# Minibinder mutations against an ABC transporter permease

The target was an ABC transporter permease from Alphaproteobacteria, or possibly one domain of it.

Target sequence: MGTILNVYKVTDEDRRLVEEFRGNPNGHHSKDLQRLLNLFRGEDIEGKYIVLCNKPYKEWELGQTTGIGKPMKRLGIKYTNLNDAEWDVFKRRWKRHAGATLK

Starting binder: MAELSKEEVKAKVKEILDELIDVFEEGKDGEEAKKARRAAKNNFEERVYTYLPEDEVKEFIAKVYDAKTKEEIEKVADDIIKKFLP

A model of the two together, with the target as the first chain:
């Protein structure tokens, strides 16, 4: 299984994927990194961290899901650089799935 | 300028829509297909909210979650393209 359901045991492969993402959050991603991101994004749980568009092309805000098709909870944390927002969300998702903090 | 170009956003949104549509391949049924489609809808919602304002797109997101066929997903995709990516 190519998922990270084993949140208590981070592998060397997982660490390489984290480094790839940090270096290029919005660029072209390897198949393995895209699979990991799709796993994070494809969950239908409440409280999933996401990046929300506030002003197209210019401003983003962190949010959390509140249920399928329900309004997003906005956290008040804003960015003018999409890469910074994407990295913040990735760190929060990683903490939840892997049980470790990224710096 | 640190602006995402309008063309870059259009390309990303079209890519996201194509990925969603592809999960509805003709002839695939069963629990694995249902799980993949559910996950693809969740992925689509997150990614589209990164590029398009929630208040303007949420009604289309509801239609995506209600859609059961490739034709229904393609209709919603066409509507999104017409409204946001003219």
């Amino acid at each position: 299984m190519g998922t990270i359901l084993n949140v208590y045991k981070v592998t060397d492969e997982d660490r390489r994927l984290v480094e790839e993402f940090r270096g290029n959050p919005n660029g072209h991603h390897s198949k393995d990194l895209q699979r990991l991101l799709n796993l994070f994004r494809g969950e239908d749980i409440e409280g999933k961290y996401i990046v929300l568009c506030n002003k197209p092309y210019k401003e983003w805000e962190l949010g959390q899901t509140t249920g399928i098709g329900k309004p997003m909870k906005r956290l008040g944390i804003k960015y003018t650089n999409l890469n910074d927002a994407e990295w913040d969300v990735f760190k929060r998702r990683w903490k939840r799935h892997a049980g470790a903090t990224l710096k | 300028m640190a602006e995402l170009s309008k063309e870059e956003v259009k390309a990303k949104v079209k890519e996201i829509l194509d990925e969603l549509i592809d999960v509805f391949e003709e002839g695939k049924d069963g629990e694995e297909a249902k799980k993949a489609r559910r996950a693809a809808k969740n992925n689509f919602e997150e990614r589209v909210y990164t590029y398009l304002p929630e208040d303007e797109v949420k009604e289309f997101i509801a239609k995506v979650y209600d859609a059961k066929t490739k034709e229904e997903i393609e209709k919603v995709a066409d509507d999104i393209i017409k409204k946001f990516l003219p």

All structures and outcomes described here were predicted by computation, not measured in experiments.

## Step 1: Leu4Phe and Glu46Arg

In the starting template, Leu4 rested against target Trp60 and Leu82, while Glu46, in helix 2, formed salt bridges with target Arg41 and Arg93. The predicted outcome of the two mutations was a loss of binding, and the template was kept. Phe4 met target Asn26 and Leu82. Arg46 hydrogen-bonded to the target's Arg41 backbone but lost the salt bridges. A positive charge probably suited this basic patch poorly, although Phe4 may have shared the blame.

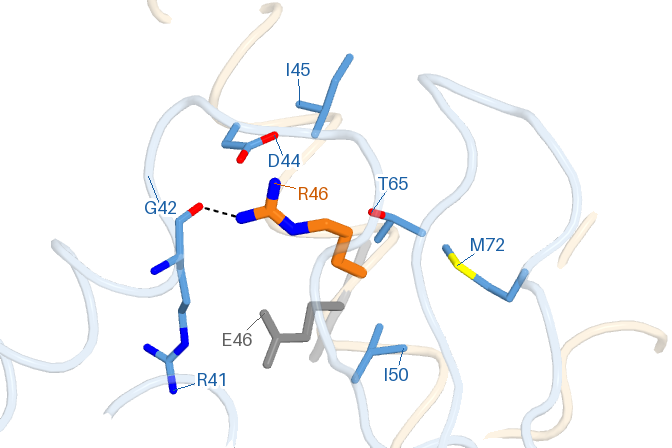
Glu46Arg near target Arg41, Ile50 and Thr65, with the old side chain gray, the new one orange and target residues blue. These views use one predicted model apiece and draw its polar contacts as dashes; the text counts only contacts that most of the models share.

## Step 2: Arg38His and Ala39Leu

In helix 2, Arg38 formed a salt bridge with target Asp44, and Ala39 lay against target Gly42. Modelled engagement of the target persisted essentially unchanged, so neither mutation was adopted. His38 hydrogen-bonded to Asp44, perhaps substituting for the bridge, and the larger Leu39 found no partner beyond Gly42.

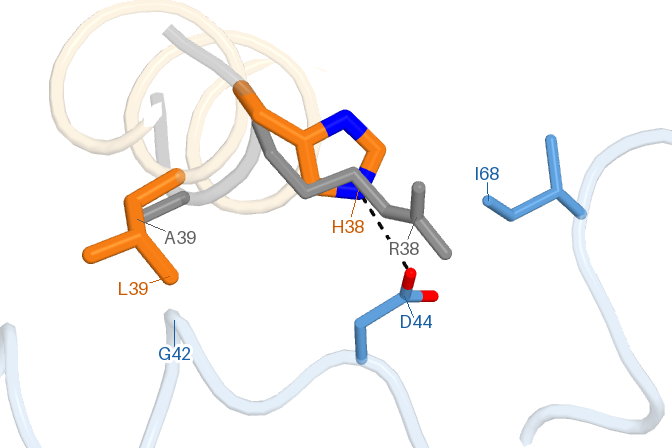
Arg38His and Ala39Leu beside target Gly42 and Asp44.

## Step 3: Glu3Asn and Ala39Lys

Glu3, in the binder's N-terminal loop, only grazed target Tyr57, and Ala39 still touched target Gly42. Predicted binding improved, and this variant became the template. Asn3 settled against target Trp60 and hydrogen-bonded to the backbone of Thr80 and Leu82, whereas Lys39 hardly reached Gly42. The amide, which can both donate and accept hydrogen bonds, was the likelier contributor, though this step did not isolate it.

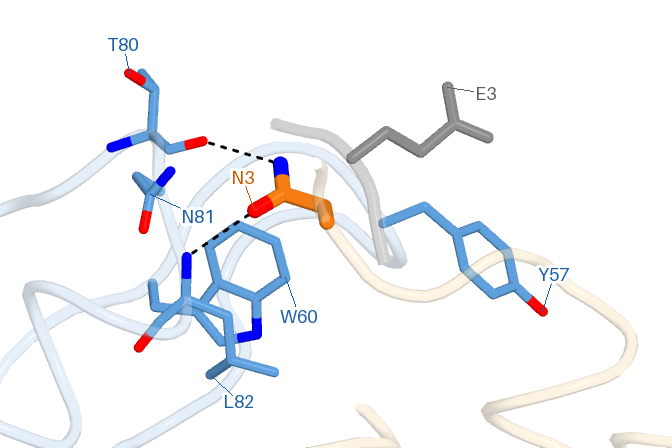
Glu3Asn near target Trp60, Thr80 and Leu82, with the old binder overlaid on the new pose.

## Step 4: Asn3Glu and Thr50Tyr

Asn3 held the target's Thr80 and Leu82 backbone. Thr50, in helix 2, sat against target Val51 and hydrogen-bonded to its backbone and to Trp60. Carrying both mutations, the design was predicted to be a far weaker binder than the template and was dropped. It could not be placed reliably on the target, so its contacts were unknown. Losing the amide and crowding a close-fitting site with an aromatic ring were both plausible causes.

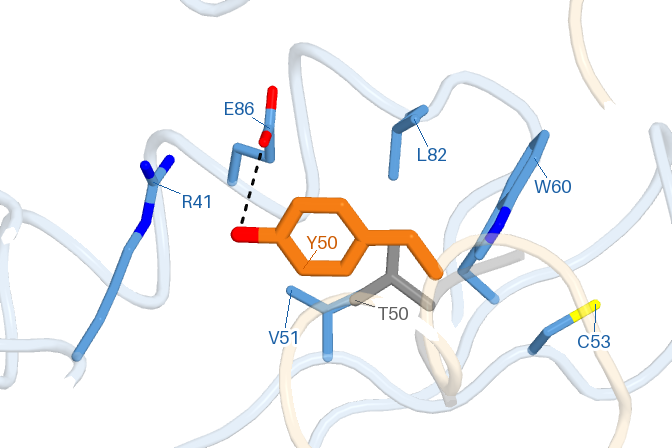
Thr50Tyr with target Val51, Trp60 and Leu82.

## Step 5: Asn3Thr and Thr50Met

The same two residues, bonded to the target backbone at Thr80, Leu82 and Val51, were mutated differently. This left the modelled hold on the target looser, and the template stood. Thr3 made no lasting contact. Met50 reached target Val51, Leu82 and Glu86 but lost the hydrogen bonds to Val51. The extra packing apparently did not repay the lost polar contacts.

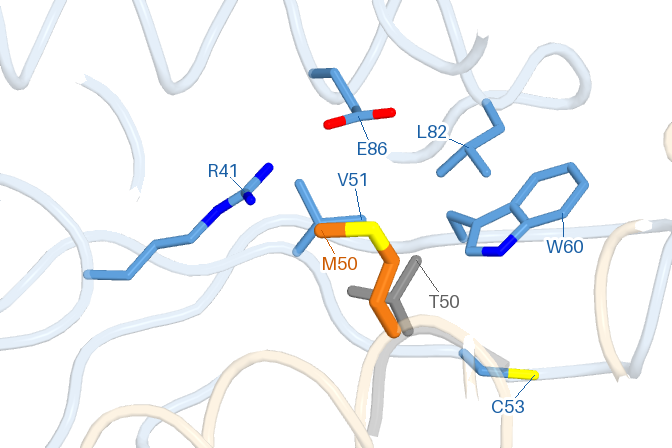
Thr50Met among target Val51, Leu82 and Glu86.

## Step 6: Lys39His and Arg47Glu

Lys39 skimmed target Gly42, and Arg47, also in helix 2, lay against the like-charged target Arg41. Taken as a pair, the mutations appeared binding-neutral in the prediction and were not retained. His39 had no stable partner, while Glu47 formed a salt bridge with Arg41. The binder's Thr50 lost a backbone hydrogen bond to target Val51, which may have offset the better charge match.

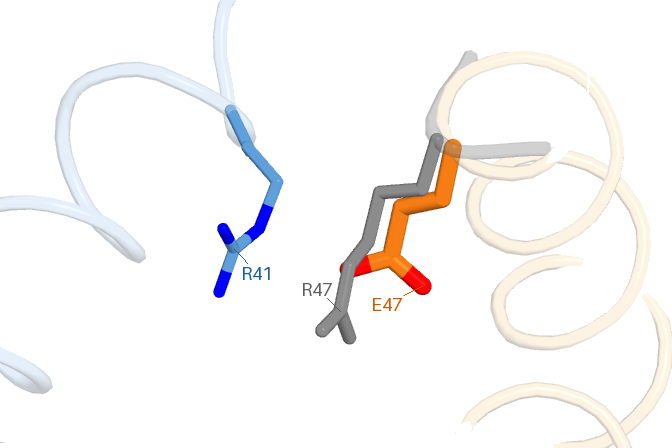
Arg47Glu beside target Arg41.

## Step 7: Glu46Asp

In the current template, Glu46 touched target Thr65 and formed a salt bridge with target Lys48. The computed outcome of shortening it was a gain in binding, and Asp46 entered the template. It bridged to both Lys48 and Arg93 and lay against target Arg41 and Ile50. Nearby, binder Arg38 regained its bridge to target Asp44, and binder Asn42 bonded to the target's Gly42 backbone. The shorter acid probably seated helix 2 better while preserving the charge.

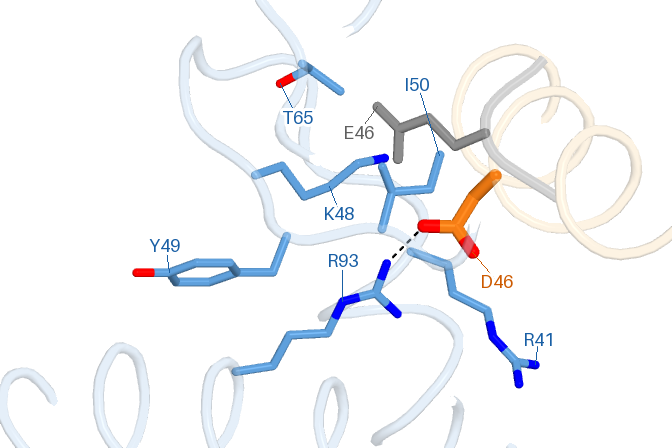
Glu46Asp among target Arg41, Lys48, Ile50 and Arg93.

## Step 8: Leu52Pro

Leu52, in the loop after helix 2, made only marginal contact with target Cys53. Predicted engagement waned, and leucine stayed. Pro52 was just as peripheral, but binder Asn42 lost its packing against target Glu43 and Asp44, and binder Asp46 left target Ile50. Proline's restricted backbone may have shifted the preceding helix.

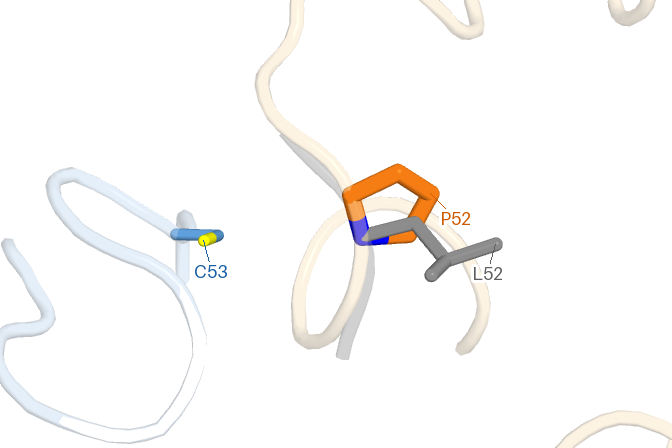
Leu52Pro beside target Cys53.

## Step 9: Asn3Thr

Asn3 now hydrogen-bonded to the backbone of target Tyr57, Thr80 and Leu82, and rested against Trp60. Predicted binding deteriorated with threonine, so Asn3 was kept. Thr3 found no lasting partner, and binder Met1 lost its hydrogen bond to target Asn81. This single mutation showed that position 3 mattered in itself, probably because a short, branched alcohol could not reproduce the amide's bonds.

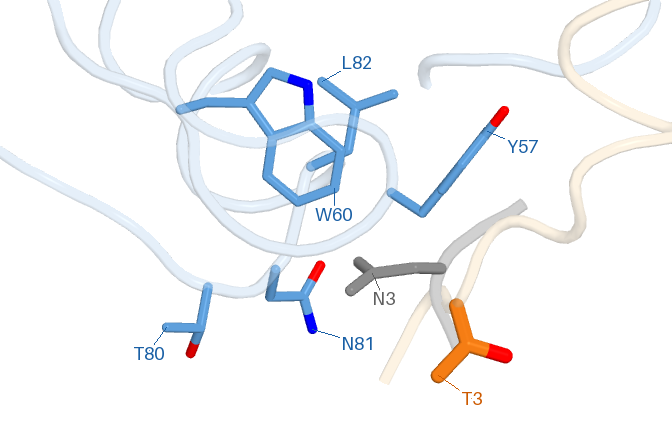
Asn3Thr near target Tyr57, Trp60, Thr80 and Leu82.

## Step 10: Met1Leu and Lys39Arg

Met1 bonded through its backbone to target Asn81, and Lys39 brushed target Gly42. Carrying these mutations, the design was predicted to bind much like the template, which was retained. Leu1 added packing and a backbone hydrogen bond with target Asn83, while Arg39 stayed at the margin. Binder Asn42 and Asn43 lost some contacts, possibly cancelling any benefit.

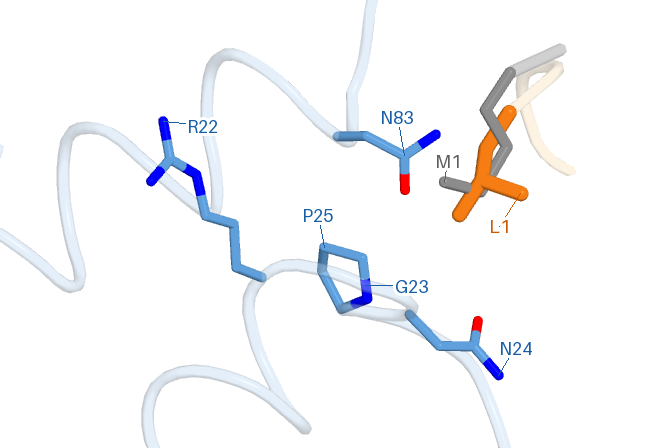
Met1Leu near target Pro25 and Asn83.

## Step 11: Asn43Asp and Tyr51Val

In helix 2, Asn43 hydrogen-bonded to target Asn38 and, backbone to backbone, to Arg41. Tyr51 hydrogen-bonded to target Asn26. The mutations left the predicted hold looser and were discarded. Asp43 still touched Arg41 but formed no salt bridge, and Val51 only skimmed target Cys53. Binder Leu4 and Lys12 also lost contact with Asn26. Either set of lost hydrogen bonds could have explained the decline.

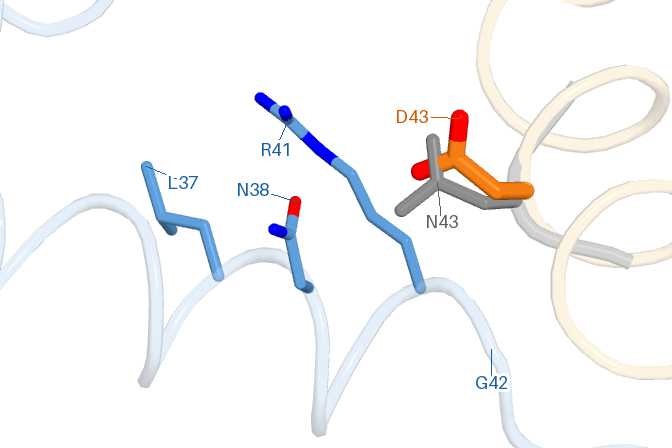
Asn43Asp beside target Asn38 and Arg41.

## Step 12: Met1Ser and Glu45Ala

Met1 kept its backbone bond to target Asn81, and Glu45, in helix 2, lay against target Met72. Together, the mutations appeared to favor binding in the model, and both joined the template. Ser1 hydrogen-bonded to target Asn83, while Ala45 just reached target Ile50. Binder Asn42 gained a hydrogen bond to target Asp44, and binder Tyr65 met target Ile45. Removing an acid from nonpolar surroundings may have helped, but the two effects were not separated.

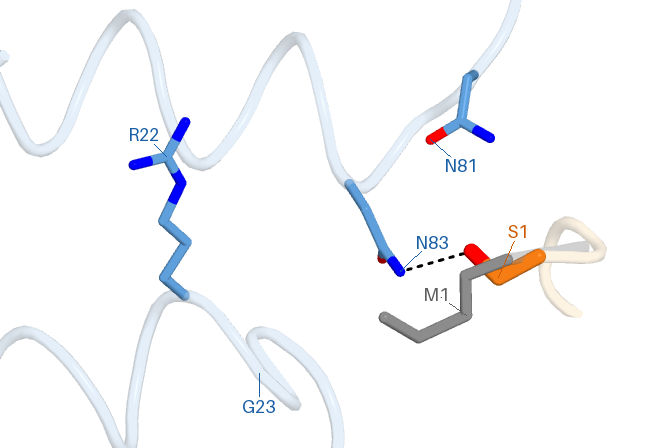
Met1Ser near target Asn81 and Asn83.

## Step 13: Glu54Ile

Glu54, in helix 3, touched target Met72, hydrogen-bonded to its backbone and formed a salt bridge with target Arg74. The predicted outcome was a loss of binding, so Glu54 remained. Ile54 nestled against target Leu52 and Met72 and made a backbone bond with Cys53, while binder Asp55 took over the Arg74 bridge. These replacements apparently fell short of a carboxylate serving both Met72 and Arg74.

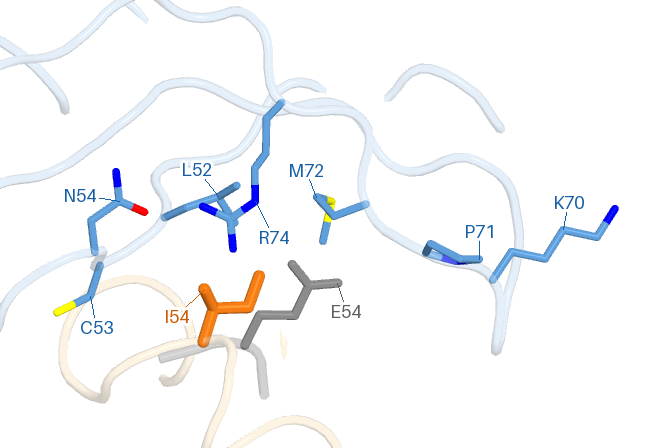
Glu54Ile among target Leu52, Met72 and Arg74.

## Step 14: Leu4Met

Leu4 lay against target Asn26 and Leu82. Computed engagement was essentially unchanged with methionine, and the template kept leucine. Met4 retained only the Asn26 contact, suggesting that packing from this position against Leu82 was dispensable.

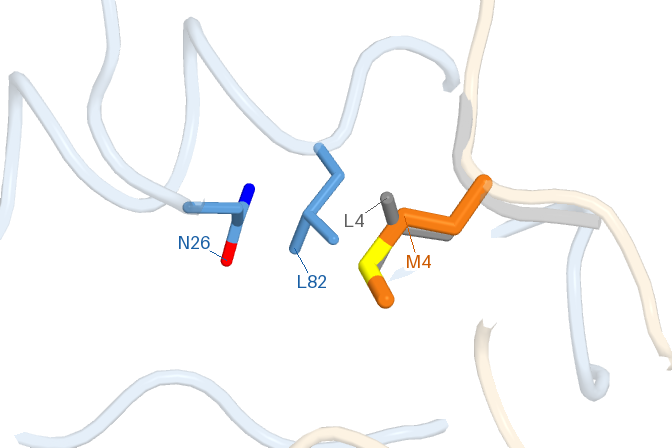
Leu4Met with target Asn26 and Leu82.

## Step 15: Asn3Asp and Tyr49Leu

Asn3 anchored the N-terminal loop to the target backbone. Tyr49, in helix 2, covered target Ile50, Leu52 and Met72 and made a backbone bond with Cys53. Modelled binding deteriorated, and the pair was dropped. Asp3 had no stable contact, probably because a carboxylate cannot donate hydrogen bonds as the amide did. Leu49 lost Met72 but kept the other contacts, so either mutation could have contributed.

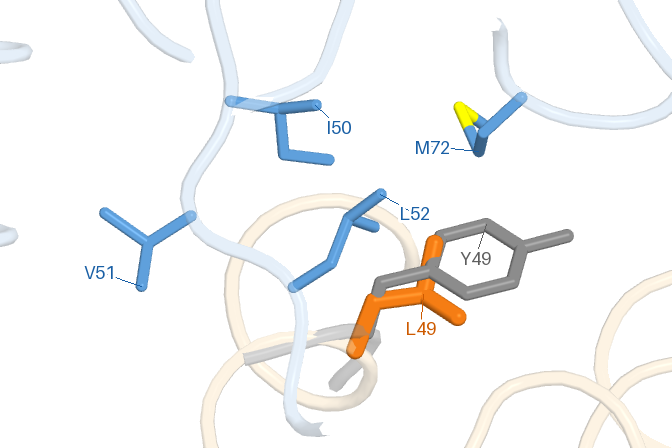
Tyr49Leu against target Ile50, Leu52 and Met72.

## Step 16: Ser1Met and Asp46Glu

Ser1 hydrogen-bonded to target Asn83, and Asp46 bridged to target Lys48 and Arg93. Carrying both reversions, the design was predicted to be a weaker binder, and the template stood. Met1 returned to target Asn81. Glu46 kept both bridges and added one to target Arg41, while binder Asn42 and Tyr65 lost packing against target Glu43 and Ile45. The contacts alone did not explain the result, though it agreed with step 7.

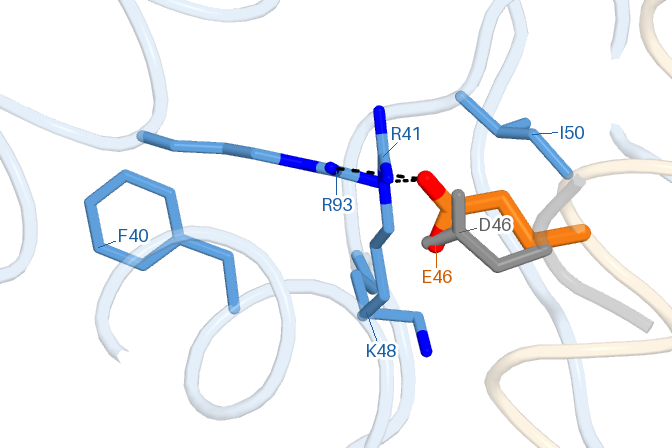
Asp46Glu among target Arg41, Lys48 and Arg93.

## The final design

The best design was the template from step 12, carrying Met1Ser, Glu3Asn, Ala39Lys, Glu45Ala and Glu46Asp. It was predicted to bind far better than the starting binder, with a confidently modelled interface.

Final binder: SANLSKEEVKAKVKEILDELIDVFEEGKDGEEAKKARRKAKNNFADRVYTYLPEDEVKEFIAKVYDAKTKEEIEKVADDIIKKFLP

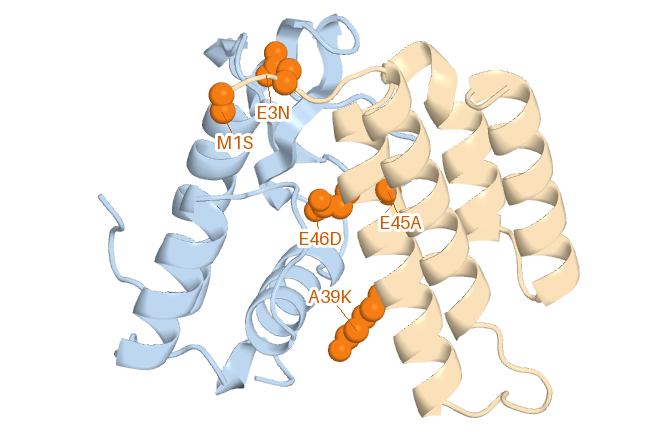
The final complex, with the target pale blue, the binder pale orange and the mutated side chains as orange spheres.

## What the target wants

The predictions favored three binder residues most clearly, each supported by a single mutation: a neutral amide, Asn3, against the target backbone at Tyr57, Thr80 and Leu82; a short acid, Asp46, facing target Lys48 and Arg93; and Glu54, serving target Met72 and Arg74.

Paired mutations gave less certain support for an aromatic Tyr49 over the target's nonpolar Ile50, Leu52 and Met72, a small polar Thr50 at target Val51, hydrogen-bonding Asn43 and Tyr51, and the small Ser1 and Ala45. Binder position 39 seemed tolerant, position 4 accepted methionine, and reversing the charge at 47 brought no evident benefit.

Designs fared worse in the predictions with threonine or an acid at binder position 3, arginine at 46, a bulky residue at 50, proline at 52 or isoleucine at 54. Added packing or an extra salt bridge was not, by itself, a reliable sign of better predicted binding.